The surface this binder covers on its target, a bacterial HPr domain-containing protein, is a largely helical patch of methionine, leucine, isoleucine and alanine, bordered by polar and charged residues.

Target sequence: MISQSVTVVNQLGMHARAAAKFVHLATRYQSRVRVARDSREMDGKSIMGILLLAAARGSTITISADGRDESDAVSALVALVESGFGEEAPAAAASEHSETSRSEWGWGPTSGKK

Starting minibinder, 63 residues: QNSFFFNEKNFAKYYDEIKKVIKEIYSTGDEEIIKLFEEDVENGGYSESEKKAIKKIVKKFKQ

Predicted starting complex, target first:
């Protein structure tokens, strides 16, 4: 058995469509898949179980798999969550290092000599 | 299996959350999502009484 924690990044979180993608992927693997959030732990191959986690954007979930393909299962499911379930992920939002001019201008020009 | 939530004591305790989840599933109008849910009900290790209760809730939202 292996497990890994991952943070939900898409705006809608693990709503019905995201949960369906998770379950479809998890079902491809032989391993038993569990997903936990706080004190709730659910069958990762159950769409009702996944929705009952109520994992909103910013939630940390722990994905566990136990079986002969457990490493592949966890890796694939973590990647799906990290991708934002293929939804509007903020993939390029931070790539623009457009510095806020105001924060750099906090120093102001000191050339105000008499 | 979701044995932590769907034994008889937990089913009654979380009944309103279960209703909200079922409502969300059928509100999508998405045949793929609804099929996943219906397969989950049949194969998810629920007791006979739990399946009956779930199906009663589903009837409310399908009508």
């Amino acid at each position: 058995m292996i497990s890994q924690s991952v943070t939900v990044v898409n705006q809608l979180g693990m709503h019905a469509r995201a949960a369906a993608k998770f379950v479809h992927l998890a079902t491809r693997y032989q391993s038993r898949v569990r997903v936990a959030r706080d004190s709730r732990e659910m069958d990762g191959k159950s769409i009702m179980g996944i929705l009952l986690l109520a994992a909103a954007r910013g939630s940390t979930i722990t994905i566990s798999a136990d079986g002969r393909d457990e490493s592949d299962a966890v890796s694939a499911l973590v990647a799906l969550v990290e991708s934002g379930f293929g939804e509007e992920a903020p993939a390029a939002a931070a790539s623009e290092h457009s510095e806020t001019s105001r924060s750099e201008w906090g120093w102001g020009p000191t050339s105000g000599k008499k | 299996q979701n044995s932590f939530f769907f034994n008889e004591k937990n089913f009654a305790k979380y009944y309103d959350e279960i209703k909200k989840v079922i409502k969300e599933i059928y509100s999508t109008g998405d045949e793929e999502i609804i099929k996943l849910f219906e397969e989950d009900v049949e194969n998810g290790g629920y007791s006979e009484s739990e399946k009956k209760a779930i199906k009663k809730i589903v009837k409310k939202f399908k009508q």

All structures and outcomes here come from computational predictions of the interface, not from measurements. Each trial is compared with the parent sequence, the best design up to that point. Target residues are labelled as such, and all others belong to the binder.

Q: Could I25Y and F37Y give the binder a tighter hold on the target?

A: No, the predicted hold is far looser. In the parent sequence, I25 in helix 1 rests on target L51, and F37 in helix 2 on target I47 and M48. The variant cannot be placed reliably, so its contacts are unknown. Tyrosine may be too bulky or too polar for this hydrophobic patch.

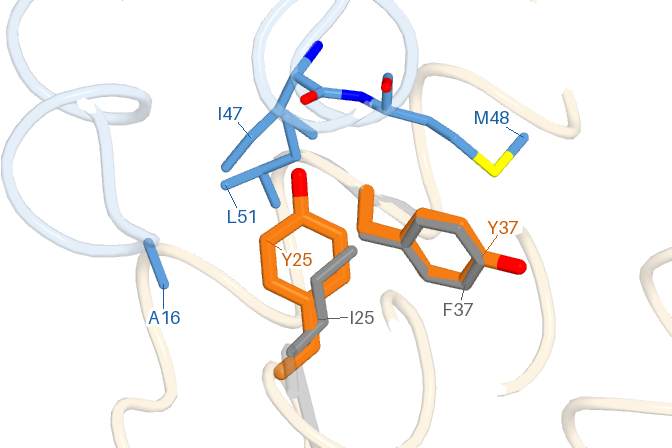
I25Y and F37Y laid onto the earlier pose, with old side chains gray, new ones orange, and target A16, I47, M48 and L51 blue. Each close-up shows one of several predicted models, with close polar atoms joined by dashes; the discussion ignores those that don't recur across predictions.

Q: Would N2P and F5Y be a gain or a loss for binding?

A: Neither, by prediction. In the N-terminal loop, P2 loses a glancing contact with target D43, while Y5 keeps target M42 but leaves target R40. Those lost contacts seem to matter little, and the parent sequence stays.

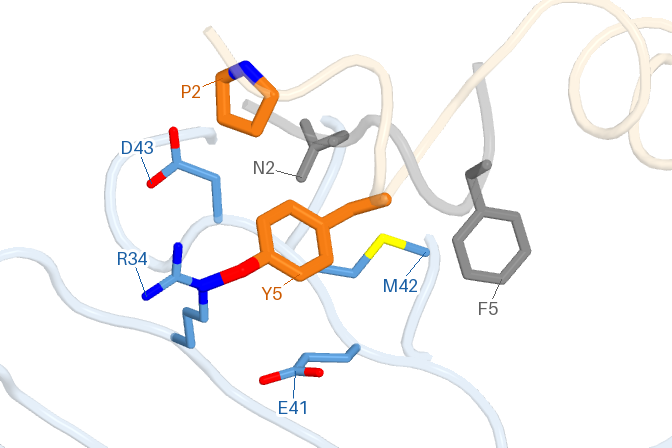
F5Y and N2P near target R34, E41, M42 and D43, with the old binder laid onto the new pose.

Q: Would you expect I18L and I33M to loosen the binder's hold?

A: Yes, the modelled hold loosens greatly. Position 18 in helix 1 shifts from target L52 to target M48, and position 33 in helix 2 from target R17 and A20 to target A16. L36 also loses target H24. Both substitutions remain hydrophobic, suggesting that shape matters too.

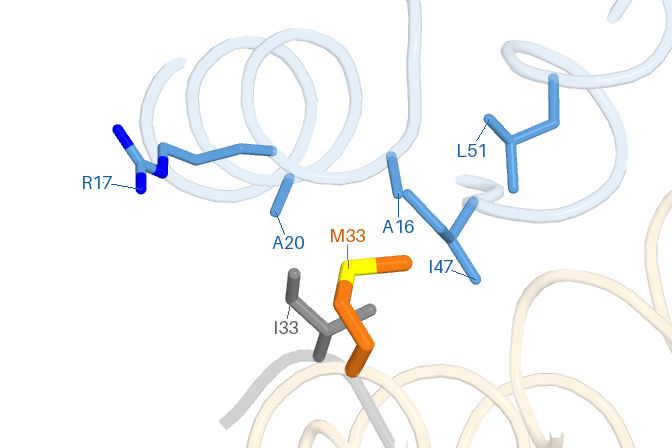
I33M beside target A16, R17, A20, I47 and L51.

Q: Could you check whether K20E and E32D give the target a stronger partner than the parent sequence?

A: No, the predicted partner is equivalent, and neither substitution is kept. Neither helical position steadily touches the target, before or after. Elsewhere, F4 gains target M42 and L52, E24 gains target H15, and F5 loses target M42, with no clear net effect.

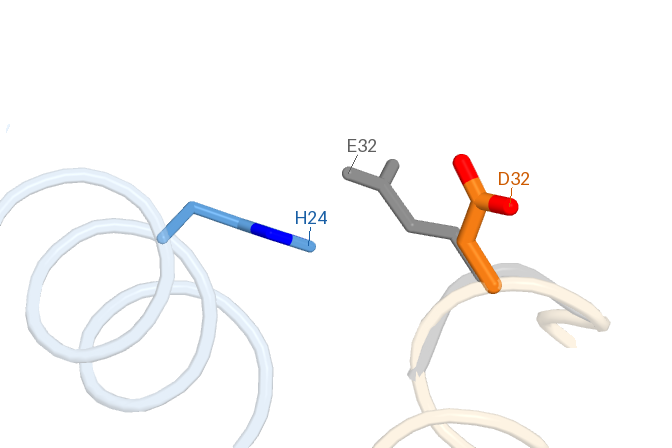
E32D near target H24.

Q: Are N2K and E32N likely to hurt the interaction?

A: No, the computed interaction stays about the same. K2 gives up a light touch on target D43, position 32 remains disengaged, and F4 picks up target M42. Both substituted positions appear tolerant of charge changes. The parent sequence stands.

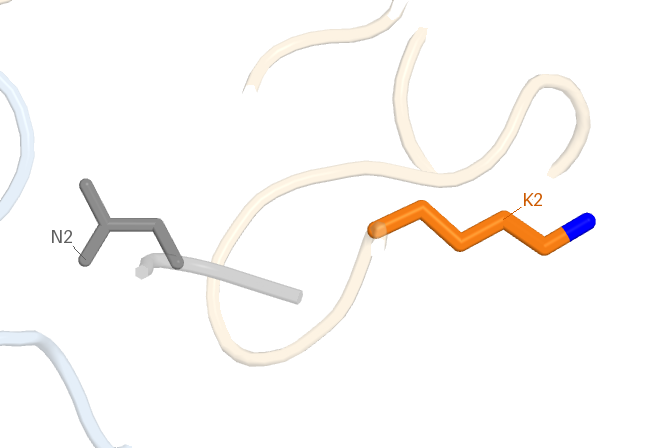
N2K, with the old binder laid onto the new pose and no target residue close enough to draw.

Q: Could E24S and D40T tighten the binder's hold?

A: No, the predicted hold is looser. E24 in helix 1 hydrogen-bonds to the backbone of target A16, whereas the shorter S24 only grazes target L51. D40 in helix 2 hydrogen-bonds to target S46 and the backbone of target M48. T40 still touches that serine but makes neither bond. A new salt bridge from D30 to target R17 apparently fails to compensate.

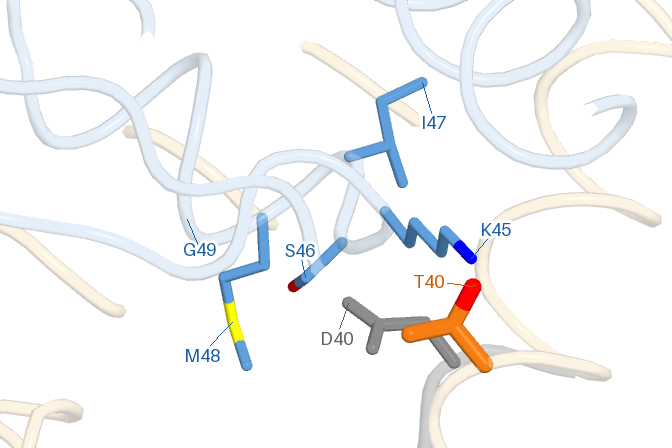
D40T beside target S46, I47 and M48.

Q: Would Y14L and D40E be a gain or a loss for binding?

A: A predicted gain, and this variant becomes the parent sequence. E40 keeps the hydrogen bond to target S46 and moves its backbone bond from target M48 to target I47, while I18 gains target M48. Position 14 in helix 1 only brushes target R40 either way. The longer acid may reach the backbone more comfortably, though neither substitution is tested alone.

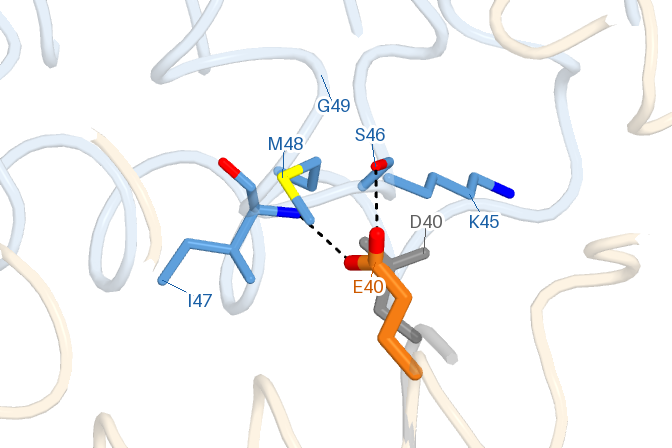
D40E beside target S46, I47 and M48.

Q: Would you expect E24L and I33F to loosen the hold?

A: Yes, it loosens sharply in the model. Leucine's side chain cannot hydrogen-bond to the backbone of target A16, and L24 has no lasting contact. F33 keeps target A16 and A20 but trades target R17 for target I47. The lost bond, the larger ring or both may be responsible.

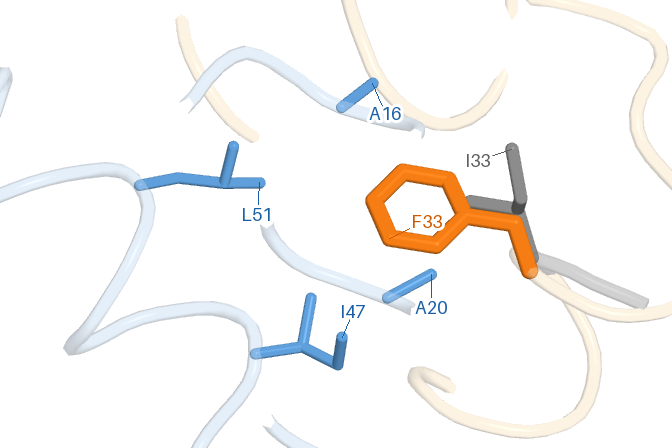
I33F near target A16, A20, I47 and L51, with the old binder laid onto the new pose.

Q: Could you check whether V21I and I33R make a stronger partner for the target?

A: No, they make a far weaker one, by prediction. V21 in helix 1 nestles among target M48, L51 and L52, and I33 lies against target A16, R17 and A20. No dependable pose emerges for the variant, so crowding at position 21 and repulsion between R33 and target R17 are only possibilities.

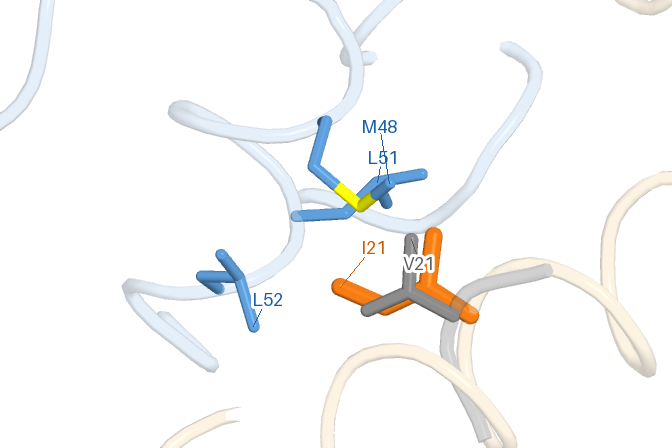
V21I laid onto the earlier pose, beside target M48, L51 and L52.

Q: Could you tell me whether F5I and L36E are likely to hurt the interaction?

A: Yes, they are predicted to hurt it. L36 in helix 2 sits against target A20, V23, H24 and I47, while E36 merely skims target A20, plausibly because charge suits this mostly nonpolar site poorly. I5 retains target M42 but loses target D43 and S46.

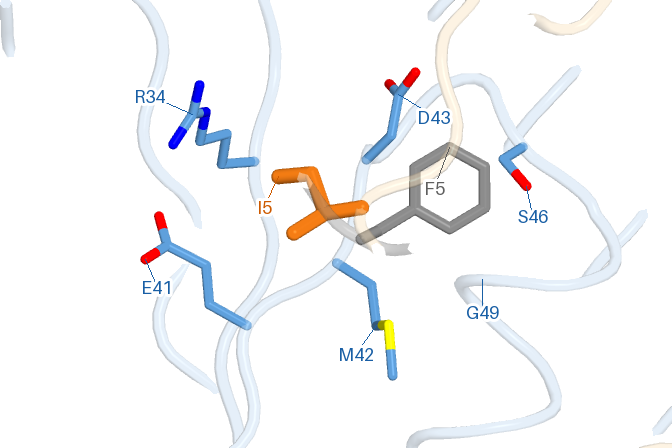
F5I near target M42, D43 and S46.

Q: Could E17Y and E24T give the binder a tighter hold?

A: No, the computed hold is looser. In helix 1, E17 forms a salt bridge with target R40, whereas neutral Y17 only brushes target R40 and L52. T24 hardly reaches target A16 and loses the backbone hydrogen bond. Either missing carboxylate could explain the decline.

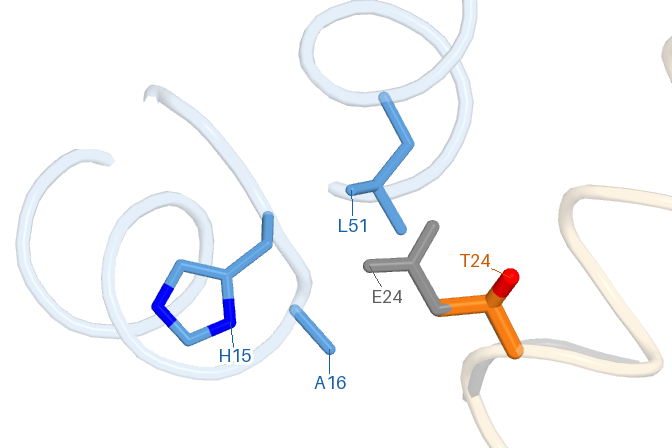
E24T near target H15, A16 and L51.

Q: Would Q1D and I18E be a gain or a loss for binding?

A: A predicted loss. Position 1, at the chain's tip, makes no stable contact in either form. I18 touches target M48 and L52, but E18 keeps only the methionine. Placing a charge against these hydrophobic residues is the likelier cause.

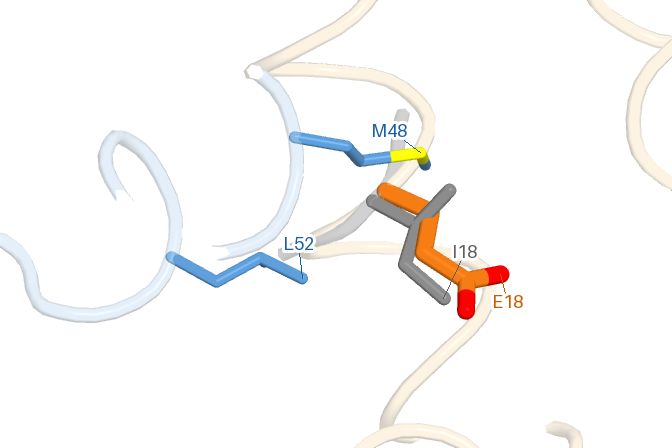
I18E beside target M48 and L52.

Q: Would you expect Q1R and F37I to loosen the hold?

A: Yes, the modelled hold loosens. R1 remains disengaged, and I37 meets target I47 and M48 just as F37 does. The contacts leave the loss unexplained, though the flat ring may fill the space better.

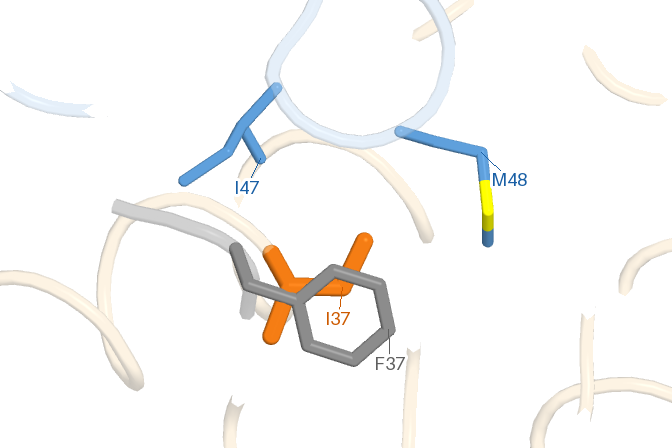
F37I beside target I47 and M48.

Q: Could you check whether F6M and N7S give the target a stronger partner than the parent sequence?

A: Yes, the predicted partner is stronger, and both substitutions join the parent sequence. In the N-terminal loop, F6 lies on target M48 and L52, yet M6 has no persistent contact, and neither does N7 or S7. The contacts do not explain this gain.

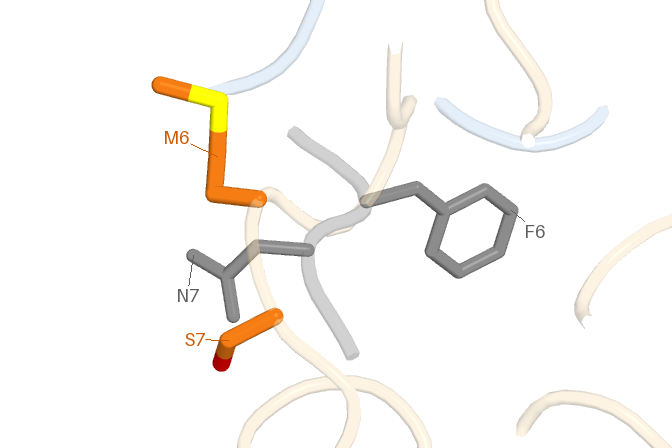
F6M and N7S, with the old binder laid onto the new pose and no target residue close enough to draw.

Q: Are F4N and L36G likely to hurt the interaction?

A: Yes, the predicted harm is large. Loop residue F4 covers target S46, M48 and G49, while N4 only grazes target R34. G36 loses target A20, V23, H24 and I47, and glycine may also destabilize helix 2. F5 gains target M42, apparently too little to offset the lost packing.

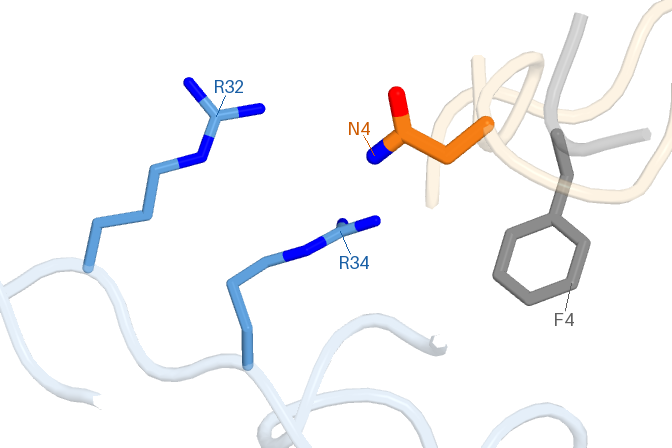
F4N near target R32 and R34, with the old binder laid onto the new pose.

Q: Could L14V and E24R tighten the binder's hold?

A: No, the computed hold is much looser. V14 loses a faint contact with target R40. R24 gives up the bond to target A16 and just skims target L51. Arginine donates hydrogen bonds, so it probably cannot replace glutamate as an acceptor for the target backbone.

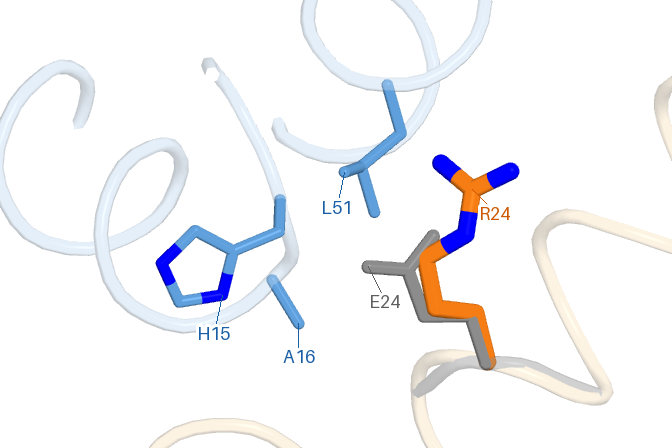
E24R near target H15, A16 and L51.

Q: Would E24K and F37W be a gain or a loss for binding?

A: A predicted loss. K24 loses the bond to target A16 and finds no steady partner, while W37 still meets target I47 and M48. The missing acceptor again offers an explanation, although tryptophan's bulk may contribute.

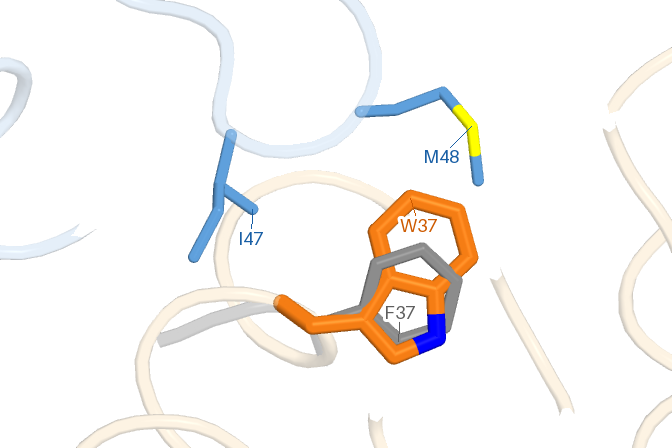
F37W beside target I47 and M48, with the old binder laid onto the new pose.

Q: Would you expect I18W and L36W to loosen the hold?

A: Yes, the predicted hold loosens greatly. W18 retains target M48 and L52. W36 keeps target V23 and H24 and reaches target T27, but leaves target A20 and I47. Although I54 gains target M48, the large rings may keep the helices from seating properly.

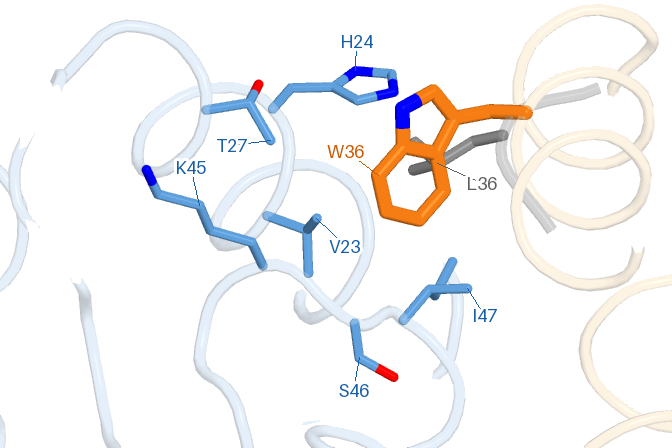
L36W near target V23, H24, T27 and I47, with the old binder laid onto the new pose.

The best design overall carries F6M, N7S, Y14L and D40E. It is predicted to bind better than the start, with a confidently modelled interface.

Final sequence: QNSFFMSEKNFAKLYDEIKKVIKEIYSTGDEEIIKLFEEEVENGGYSESEKKAIKKIVKKFKQ

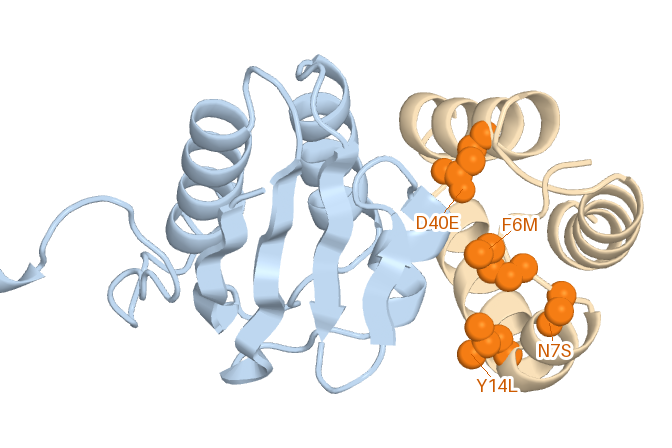
The final complex, with the target pale blue, the binder pale orange and side chains that differ from the start as orange spheres.

For this target, the predictions favor closely fitted hydrophobic side chains. I18, V21 and I25 together cover target M48, L51 and L52, and F37 lies over target I47 and M48. I33 meets target R17 and A20, L36 fills the site around target V23, and F4 adds a ring near target G49. Around this core they favor acids: E17 for target R40, E24 for the backbone of target A16, and E40 for target S46 and the backbone of target I47. Positions 2, 20 and 32 appear tolerant.

Because the substitutions come in pairs, each residue's role remains an inference. Still, the predictions argue against replacing E24, putting charge into the hydrophobic core, stripping its side chains, or enlarging or reshaping them.